# Nanobody variants against a HIRAN domain-containing protein

The target was a HIRAN domain-containing protein: MGSSGIGSFGDLKTPSNNELCLRTMKEVLLEEVSLSQYFGNHTDVPPKNHPVEVSSSTINGRIVVISSNNLEIIGYMPSRFSYLLGCMKKGHNYVGNVIFSTNVPIPKVMVNLDAN

The starting nanobody, numbered sequentially along its chain, was: EVQLVESGGGLVQPGGSLRLSCAASGFTFSKYIMSWVRQAPGKGLEWVAAISSTGGKKDYVDSVKGRFTISRDNAKKSLYLQMNSLRAEDTAVYYCARARFFPGLPTDLENAVRGQGTLVTVSS

Co-folded model of the target and the binder:
Amino acid sequence: MGSSGIGSFGDLKTPSNNELCLRTMKEVLLEEVSLSQYFGNHTDVPPKNHPVEVSSSTINGRIVVISSNNLEIIGYMPSRFSYLLGCMKKGHNYVGNVIFSTNVPIPKVMVNLDAN
Amino acid sequence: EVQLVESGGGLVQPGGSLRLSCAASGFTFSKYIMSWVRQAPGKGLEWVAAISSTGGKKDYVDSVKGRFTISRDNAKKSLYLQMNSLRAEDTAVYYCARARFFPGLPTDLENAVRGQGTLVTVSS
């Protein structure tokens, strides 16, 4: 739910909170992959098509992406996705898959995520 | 609508066994990690066990390892907890949850989708 205190409905170009919660998130580059539980356990990144989900629990206020197969943290969502905290409190959940990953020259994992 | 409904709780003596069930609906059950969490009287929520979306990987809090077994049947959209060698400390309301928790990290259960719970009482 966005604020209505400034301009009332004059912020028509701003998507509603419900609309943001339903958006597909494409080509999201995860943060801190090299420090993740997954990388620590495997010395590698998950391959393309590996199933992932956004955790409903946060770590130090940050949104984590986890392997649905391995139960392991793969990385963190960038801060521009912090609005998802409010979405998840409303019952939204997000699943998807790895669309690109590489271990060289540094570990990187890119995911797509859909609202459930 | 997403729903999780727990059953199978009851009164049992120490050393006994119970099997908890959770029926899931309203979402693609087979895509999600599932967990059992519990809340002892007057305490906060404690994560007990988690199972991967396919069932191929399971994780447990140390206090229940070797005594509890989590399992799932994706065709029946059901989650289970087999509890053996029950102790008085296992007394709690047990919840089925669509969530993953990491022991020893400051994780928050507030966003977890969970049912209304089933009470397990372990008493002589």
């Amino acid at each position: 739910m966005g604020s209505s205190g400034i301009g009332s409905f004059g912020d028509l170009k701003t998507p509603s909170n419900n609309e943001l919660c339903l958006r597909t998130m494409k080509e999201v580059l995860l943060e801190e992959v090299s420090l993740s539980q997954y990388f620590g356990n495997h010395t590698d990144v998950p391959p393309k098509n590996h199933p992932v989900e956004v955790s409903s629990s946060t770590i130090n206020g940050r949104i984590v992406v986890i392997s649905s197969n391995n139960l392991e943290i793969i990385g963190y969502m960038p801060s521009r996705f912090s609005y998802l905290l409010g979405c998840m409190k409303k019952g939204h959940n997000y699943v998807g898959n790895v669309i690109f990953s590489t271990n060289v020259p540094i570990p990187k994992v890119m995911v797509n995520l859909d609202a459930n | 609508e997403v729903q999780l409904v727990e059953s199978g709780g009851g009164l049992v003596q120490p050393g006994g066994s119970l099997r908890l069930s959770c029926a899931a609906s309203g979402f693609t059950f087979s895509k999600y990690i599932m967990s059992w969490v519990r809340q002892a009287p007057g305490k906060g929520l404690e994560w007990v066990a988690a199972i991967s979306s396919t069932g191929g990987k399971k994780d447990y809090v140390d206090s229940v390892k070797g005594r509890f077994t989590i399992s799932r049947d994706n065709a029946k959209k059901s989650l289970y907890l087999q509890m053996n060698s029950l102790r008085a400390e296992d007394t709690a309301v047990y919840y089925c949850a669509r969530a993953r928790f990491f022991p020893g990290l400051p994780t928050d259960l507030e966003n977890a989708v969970r049912g209304q719970g089933t009470l397990v009482t372990v008493s002589s």

All structures were computed, and every effect on binding was predicted from them rather than measured.

## F101Y

F101Y added a hydroxyl to the binder's Phe101, a CDR3 residue that grazed target Ser57. With the starting design as parent and baseline, the swap sharply lowered predicted affinity. No reliable binding mode emerged, a loss that so light a contact did not explain. The parent was retained, as it was whenever a variant failed to improve on it.

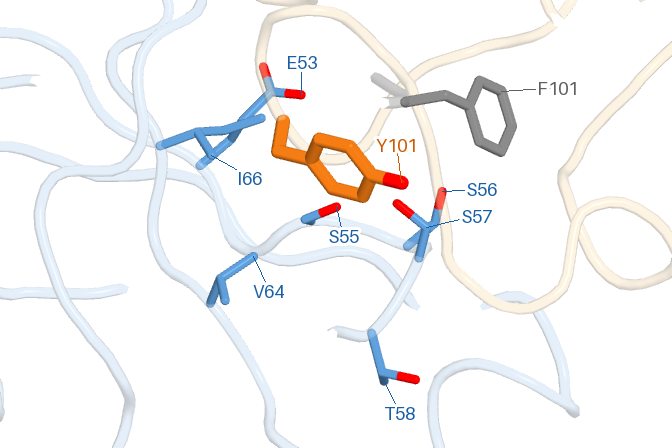
F101Y on the parent's pose, with the old side chain gray, the new one orange and target residues, including Ser55, Ser56 and Ser57, blue. Only one of the repeated predictions is pictured each time, with dashes for its possible hydrogen bonds; the text counts only contacts that most of the models share.

## A50V and F102L

A50V enlarged a CDR2 residue that brushed target Leu71, while F102L replaced a CDR3 ring lying against target Ile66 and Ile73. When both were introduced, the modelled complex was weaker. The new side chains kept those contacts. Binder Arg100 left target Ile66 for Glu53 and Asn93, and binder Pro106 gained a backbone hydrogen bond to target Ser57. Neither swap could be blamed alone.

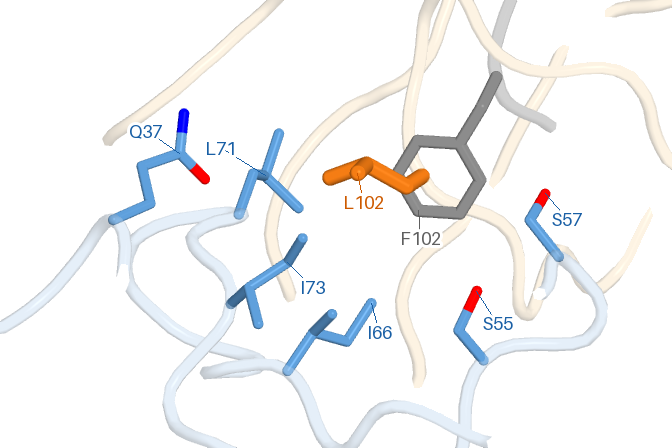
F102L near target Ile66 and Ile73, with the parent laid onto the new pose.

## S52K

S52K lengthened and charged a CDR2 serine nestled against target Asn69 and Leu71. With this swap, predicted affinity fell steeply. The variant could not be placed with confidence, perhaps because lysine needed more room than the site offered.

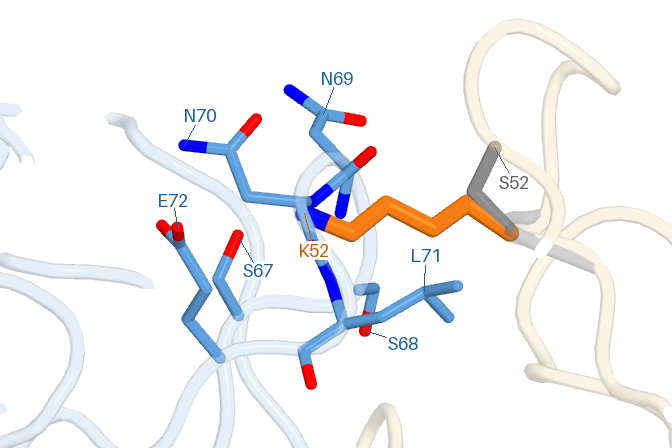
S52K on the parent's pose, beside target Asn69 and Leu71.

## P106K

P106K replaced a CDR3 proline that skimmed target Thr58, Ile59 and Asn60. With lysine there, the binder was predicted to rank far below the parent. Its position on the target became uncertain. Proline restricts the backbone, so it may have mattered chiefly for the loop's shape.

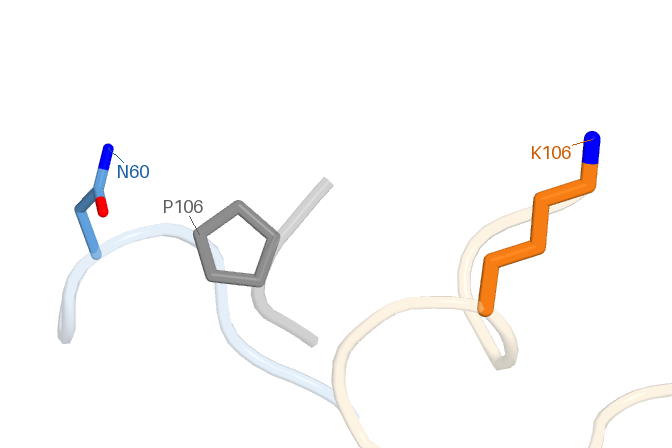
P106K on the parent's pose, near target Asn60.

## N111Y

N111Y put an aromatic ring where CDR3 met Lys89, in a target helix. Relative to the parent, the swap greatly lowered computed affinity. No dependable complex was obtained, and tyrosine may have been too bulky to lie against the helix.

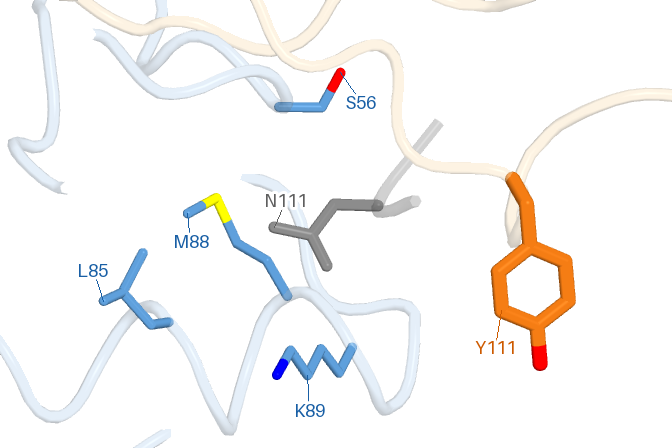
N111Y on the parent's pose, near target Met88 and Lys89.

## S52D

S52D placed an acid at the CDR2 position touching target Asn69 and Leu71. When it was introduced, the predicted complex was much weaker. No clear orientation emerged, possibly because a larger, charged group was costly to bury beside leucine.

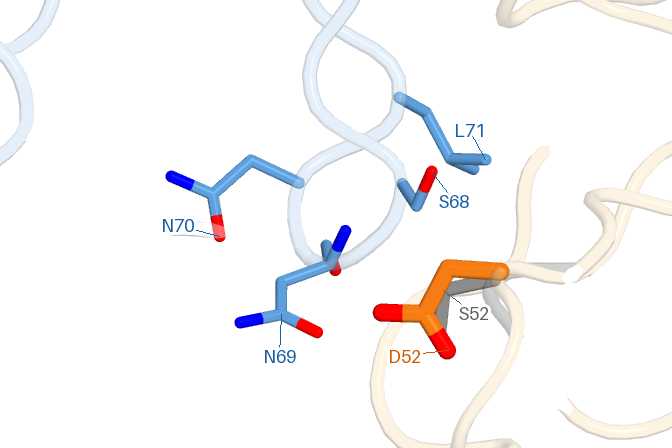
S52D on the parent's pose, beside target Ser68 to Leu71.

## F101E

F101E exchanged the CDR3 ring that grazed target Ser57 for a carboxylate. With this swap, expected affinity fell sharply. The binding mode was unresolved, which suggested that the ring mattered more than its faint contact implied, or that charge was unwelcome.

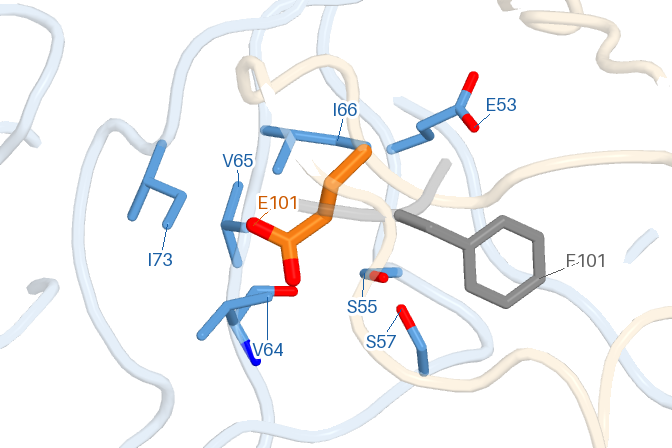
F101E on the parent's pose, near target Glu53, Ser57 and Ile66.

## S53R

S53R altered a CDR2 serine that lay against target Ser68 and hydrogen-bonded to its backbone through both main chain and hydroxyl. With arginine, the binder was expected to rank far below the parent. It found no convincing placement, perhaps because the long side chain prevented the backbones from pairing.

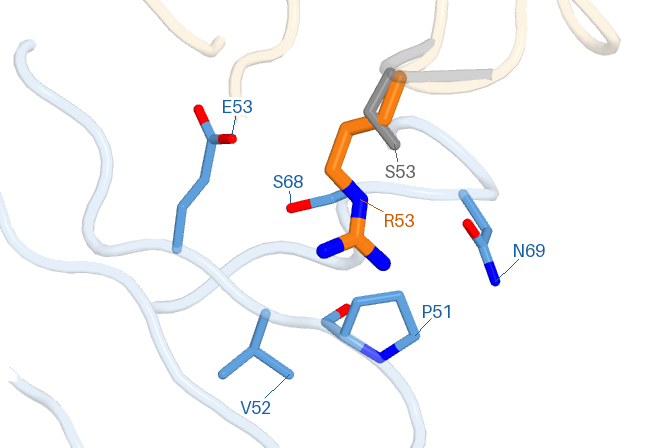
S53R on the parent's pose, near target Pro51 and Ser68.

## I33F

I33F enlarged a CDR1 residue that sat among target Glu53, Ile66, Ser68 and Leu71 and made a backbone hydrogen bond to that glutamate. Against the parent, the swap greatly lowered predicted affinity. No trustworthy arrangement remained, and the ring probably overfilled a space that suited isoleucine.

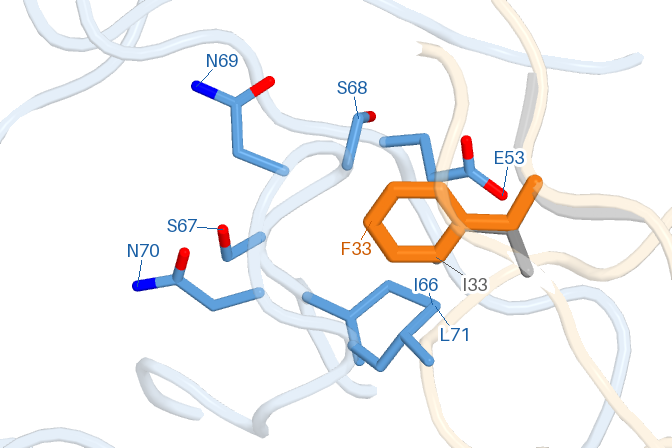
I33F on the parent's pose, among target Glu53, Ile66, Ser68 and Leu71.

## S52Y and F102Q

S52Y enlarged the CDR2 serine beside target Asn69 and Leu71, and F102Q made polar the CDR3 contact with target Ile66 and Ile73. When both were introduced, the computed complex was far weaker. Its geometry was uncertain, and crowding, lost hydrophobic contact or both could have been responsible.

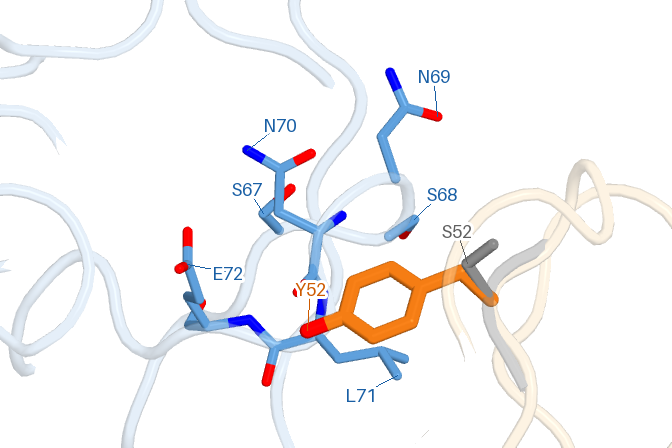
S52Y on the parent's pose, beside target Asn69 and Leu71.

## K58T

K58T shortened a CDR2 lysine that only brushed target Leu71. With this swap, predicted affinity rose, and the variant became the parent. Threonine touched the same leucine just as lightly, so the contacts did not explain the gain.

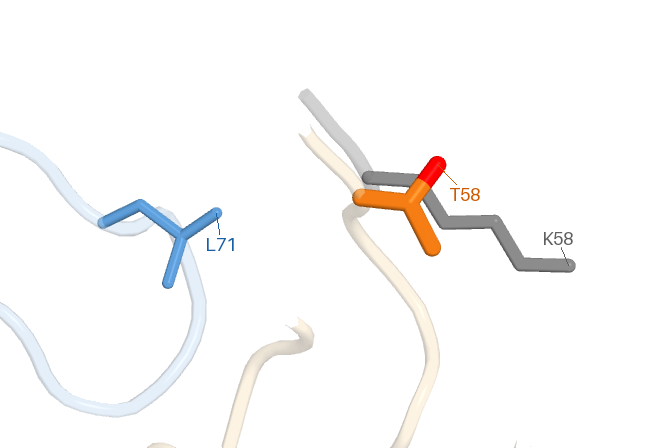
K58T near target Leu71.

## S53V and T54D

In CDR2, S53V removed the hydroxyl bonded to target Ser68, and T54D changed a residue with no lasting target contact. With both, the binder was predicted to rank above the parent, which it replaced.

Binder Val53 kept the packing and backbone pairing with target Ser68, while Asp54 grazed target Asn69. Binder Arg98 gained a hydrogen bond to target Asn93 as binder Tyr32 lost contact with it, and the backbone bond to target Ser57 passed from binder Arg100 to Phe102. The hydroxyl thus appeared dispensable, although neither swap could be credited separately.

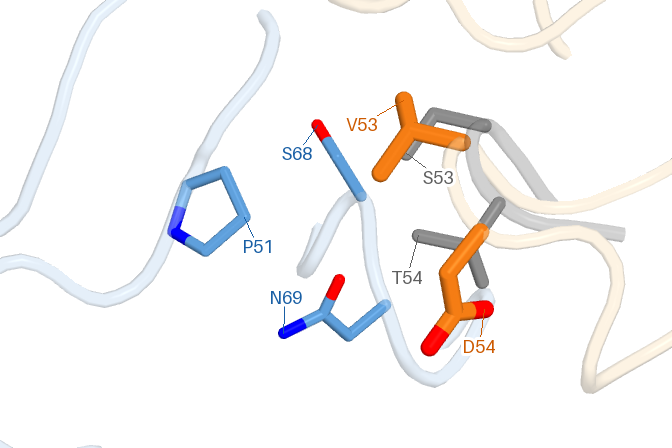
S53V and T54D near target Pro51, Ser68 and Asn69.

## S52V

S52V introduced a branched side chain where CDR2 met target Asn69 and Leu71. With the parent as baseline, it sharply lowered modelled affinity. No reliable complex emerged. Since basic, acidic and now nonpolar replacements had all fared badly, the site probably required serine's small size or its hydroxyl.

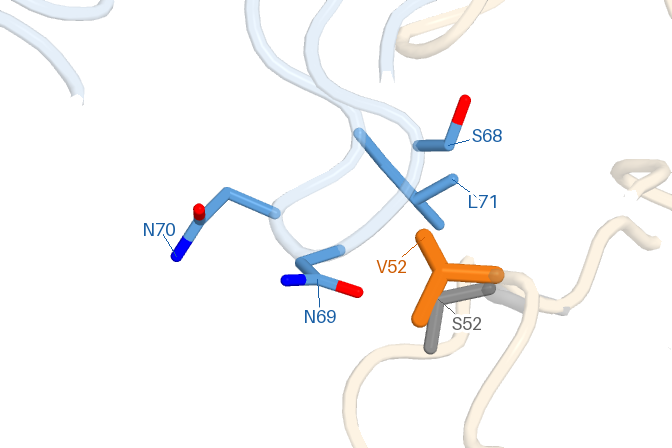
S52V on the parent's pose, beside target Asn69 and Leu71.

## F101Y

F101Y was made in the current parent, where the CDR3 ring rested on target Ser56. When it was introduced here, the predicted complex was tighter, and the swap was carried forward.

Binder Tyr101 lay against target Leu71 and made a backbone hydrogen bond to target Ser55. Binder Val53, Ala99 and Arg100 gained contacts with target Pro51, Asn93 and Ser56, respectively, although some CDR3 contacts were lost, including that of Arg100 with target Ile66. The same swap had been strongly disfavored in the starting design, so the intervening CDR2 swaps may have allowed CDR3 to settle differently.

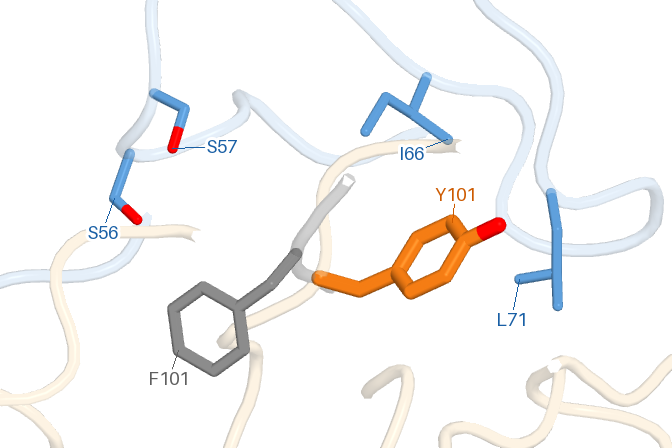
F101Y near target Ser56, Ser57, Ile66 and Leu71.

## I51L and V53I

In CDR2, I51L changed a residue without stable target contact, and V53I enlarged the valine against target Pro51 and Ser68. With both, computed affinity fell steeply. Binder Ile53 kept the valine's contacts and Leu51 stayed off the target, but binder Ala99 lost target Asn93 and binder Pro103 lost target Ile66. Either swap might have disturbed CDR3 indirectly.

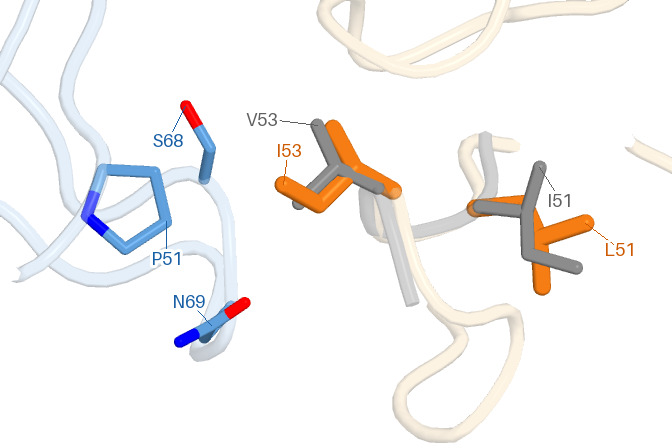
V53I and I51L, with target Pro51, Ser68 and Asn69.

## Y101V

Y101V removed the ring from a CDR3 residue that touched target Leu71 and bonded through its backbone to target Ser55. With valine, the binder was expected to rank far below the parent. Val101 merely grazed target Ser57, and the contacts that binder Val53, Ala99 and Arg100 had gained with tyrosine disappeared, though others formed. Tyrosine therefore seemed to support the surrounding arrangement.

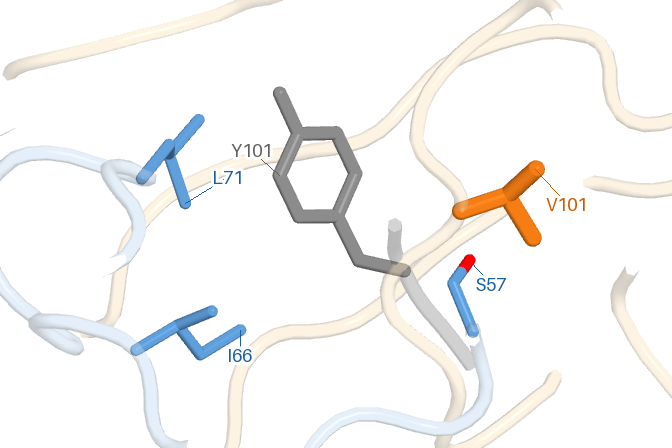
Y101V near target Ser57, Ile66 and Leu71.

## F102L

F102L trimmed a CDR3 side chain that now contacted target Ser57, Ile59, Val64 and Ile73. Relative to the parent, the swap raised predicted affinity, and it was kept.

Leucine held all these partners except Ile73. Binder Pro103 and Leu105 reached target Glu72 and Ile59, respectively, and binder Arg100 traded a hydrogen bond to the backbone of target Met88 for one to Ser56. The smaller residue may have let its neighbors approach more closely. The earlier loss involving F102L could have reflected either A50V or the different parent.

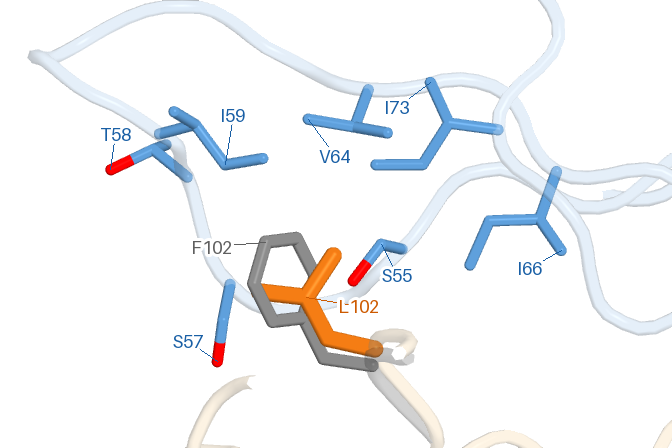
F102L among target Ser57, Ile59, Val64 and Ile73.

## P103F

P103F replaced a CDR3 proline seated on target Ile66, Glu72 and Ile73. When it was introduced, the modelled complex was much weaker. Phenylalanine only skimmed target Gln37 and Leu71. In CDR1, Lys31 lost target Val95 and Ile33 lost its backbone bond to target Glu53. Compact, rigid proline probably fitted these strands as the larger ring could not.

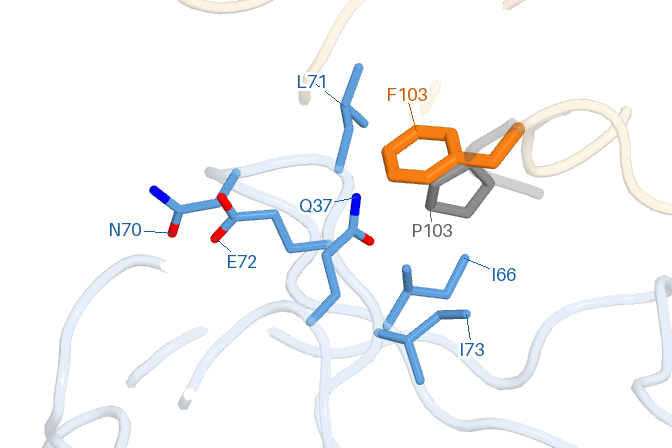
P103F near target Gln37, Ile66, Leu71, Glu72 and Ile73.

## The design with S53V, T54D, K58T, F101Y and F102L

The best design had a confidently modelled interface and was predicted to bind far better than the start: EVQLVESGGGLVQPGGSLRLSCAASGFTFSKYIMSWVRQAPGKGLEWVAAISVDGGKTDYVDSVKGRFTISRDNAKKSLYLQMNSLRAEDTAVYYCARARYLPGLPTDLENAVRGQGTLVTVSS

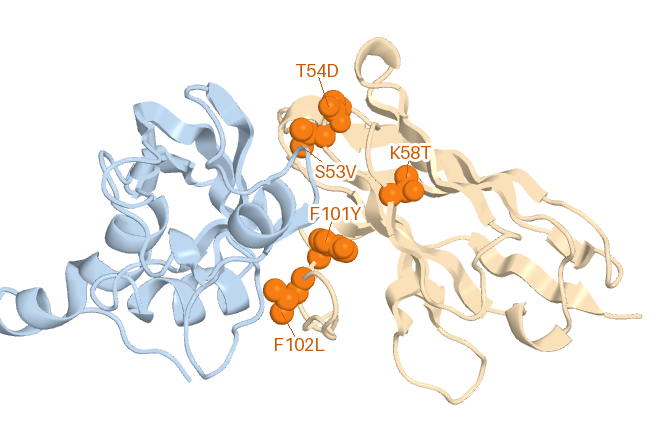
The final complex, with the target pale blue, the binder pale orange and side chains that differ from the start as orange spheres.

The predictions favored a binder that fitted closely around the target segment from Ile66 to Ile73. On the binder, this meant an aliphatic Ile33, a small Ser52 and a compact residue at 53 whose backbone paired with target Ser68, best represented by Val53 alongside Asp54. Threonine was preferred to lysine at binder position 58, for no evident structural reason.

In CDR3, the predictions favored an aromatic residue at 101, a hydrophobic one at 102 facing target Ile59 and Val64, and the prolines at 103 and 106. Tyr101 and Leu102 were advantageous only in variants already carrying S53V, T54D and K58T. Binder Tyr32, Arg98 and Asn111 extended the interface to target Val95, Asn93, Asn116 and Lys89, and binder Arg100 engaged target Ser56.

The models disfavored aromatic bulk at binder positions 33, 103 and 111, every tested replacement of Ser52, arginine at 53, lysine at 106, loss of the ring at 101, and I51L combined with V53I.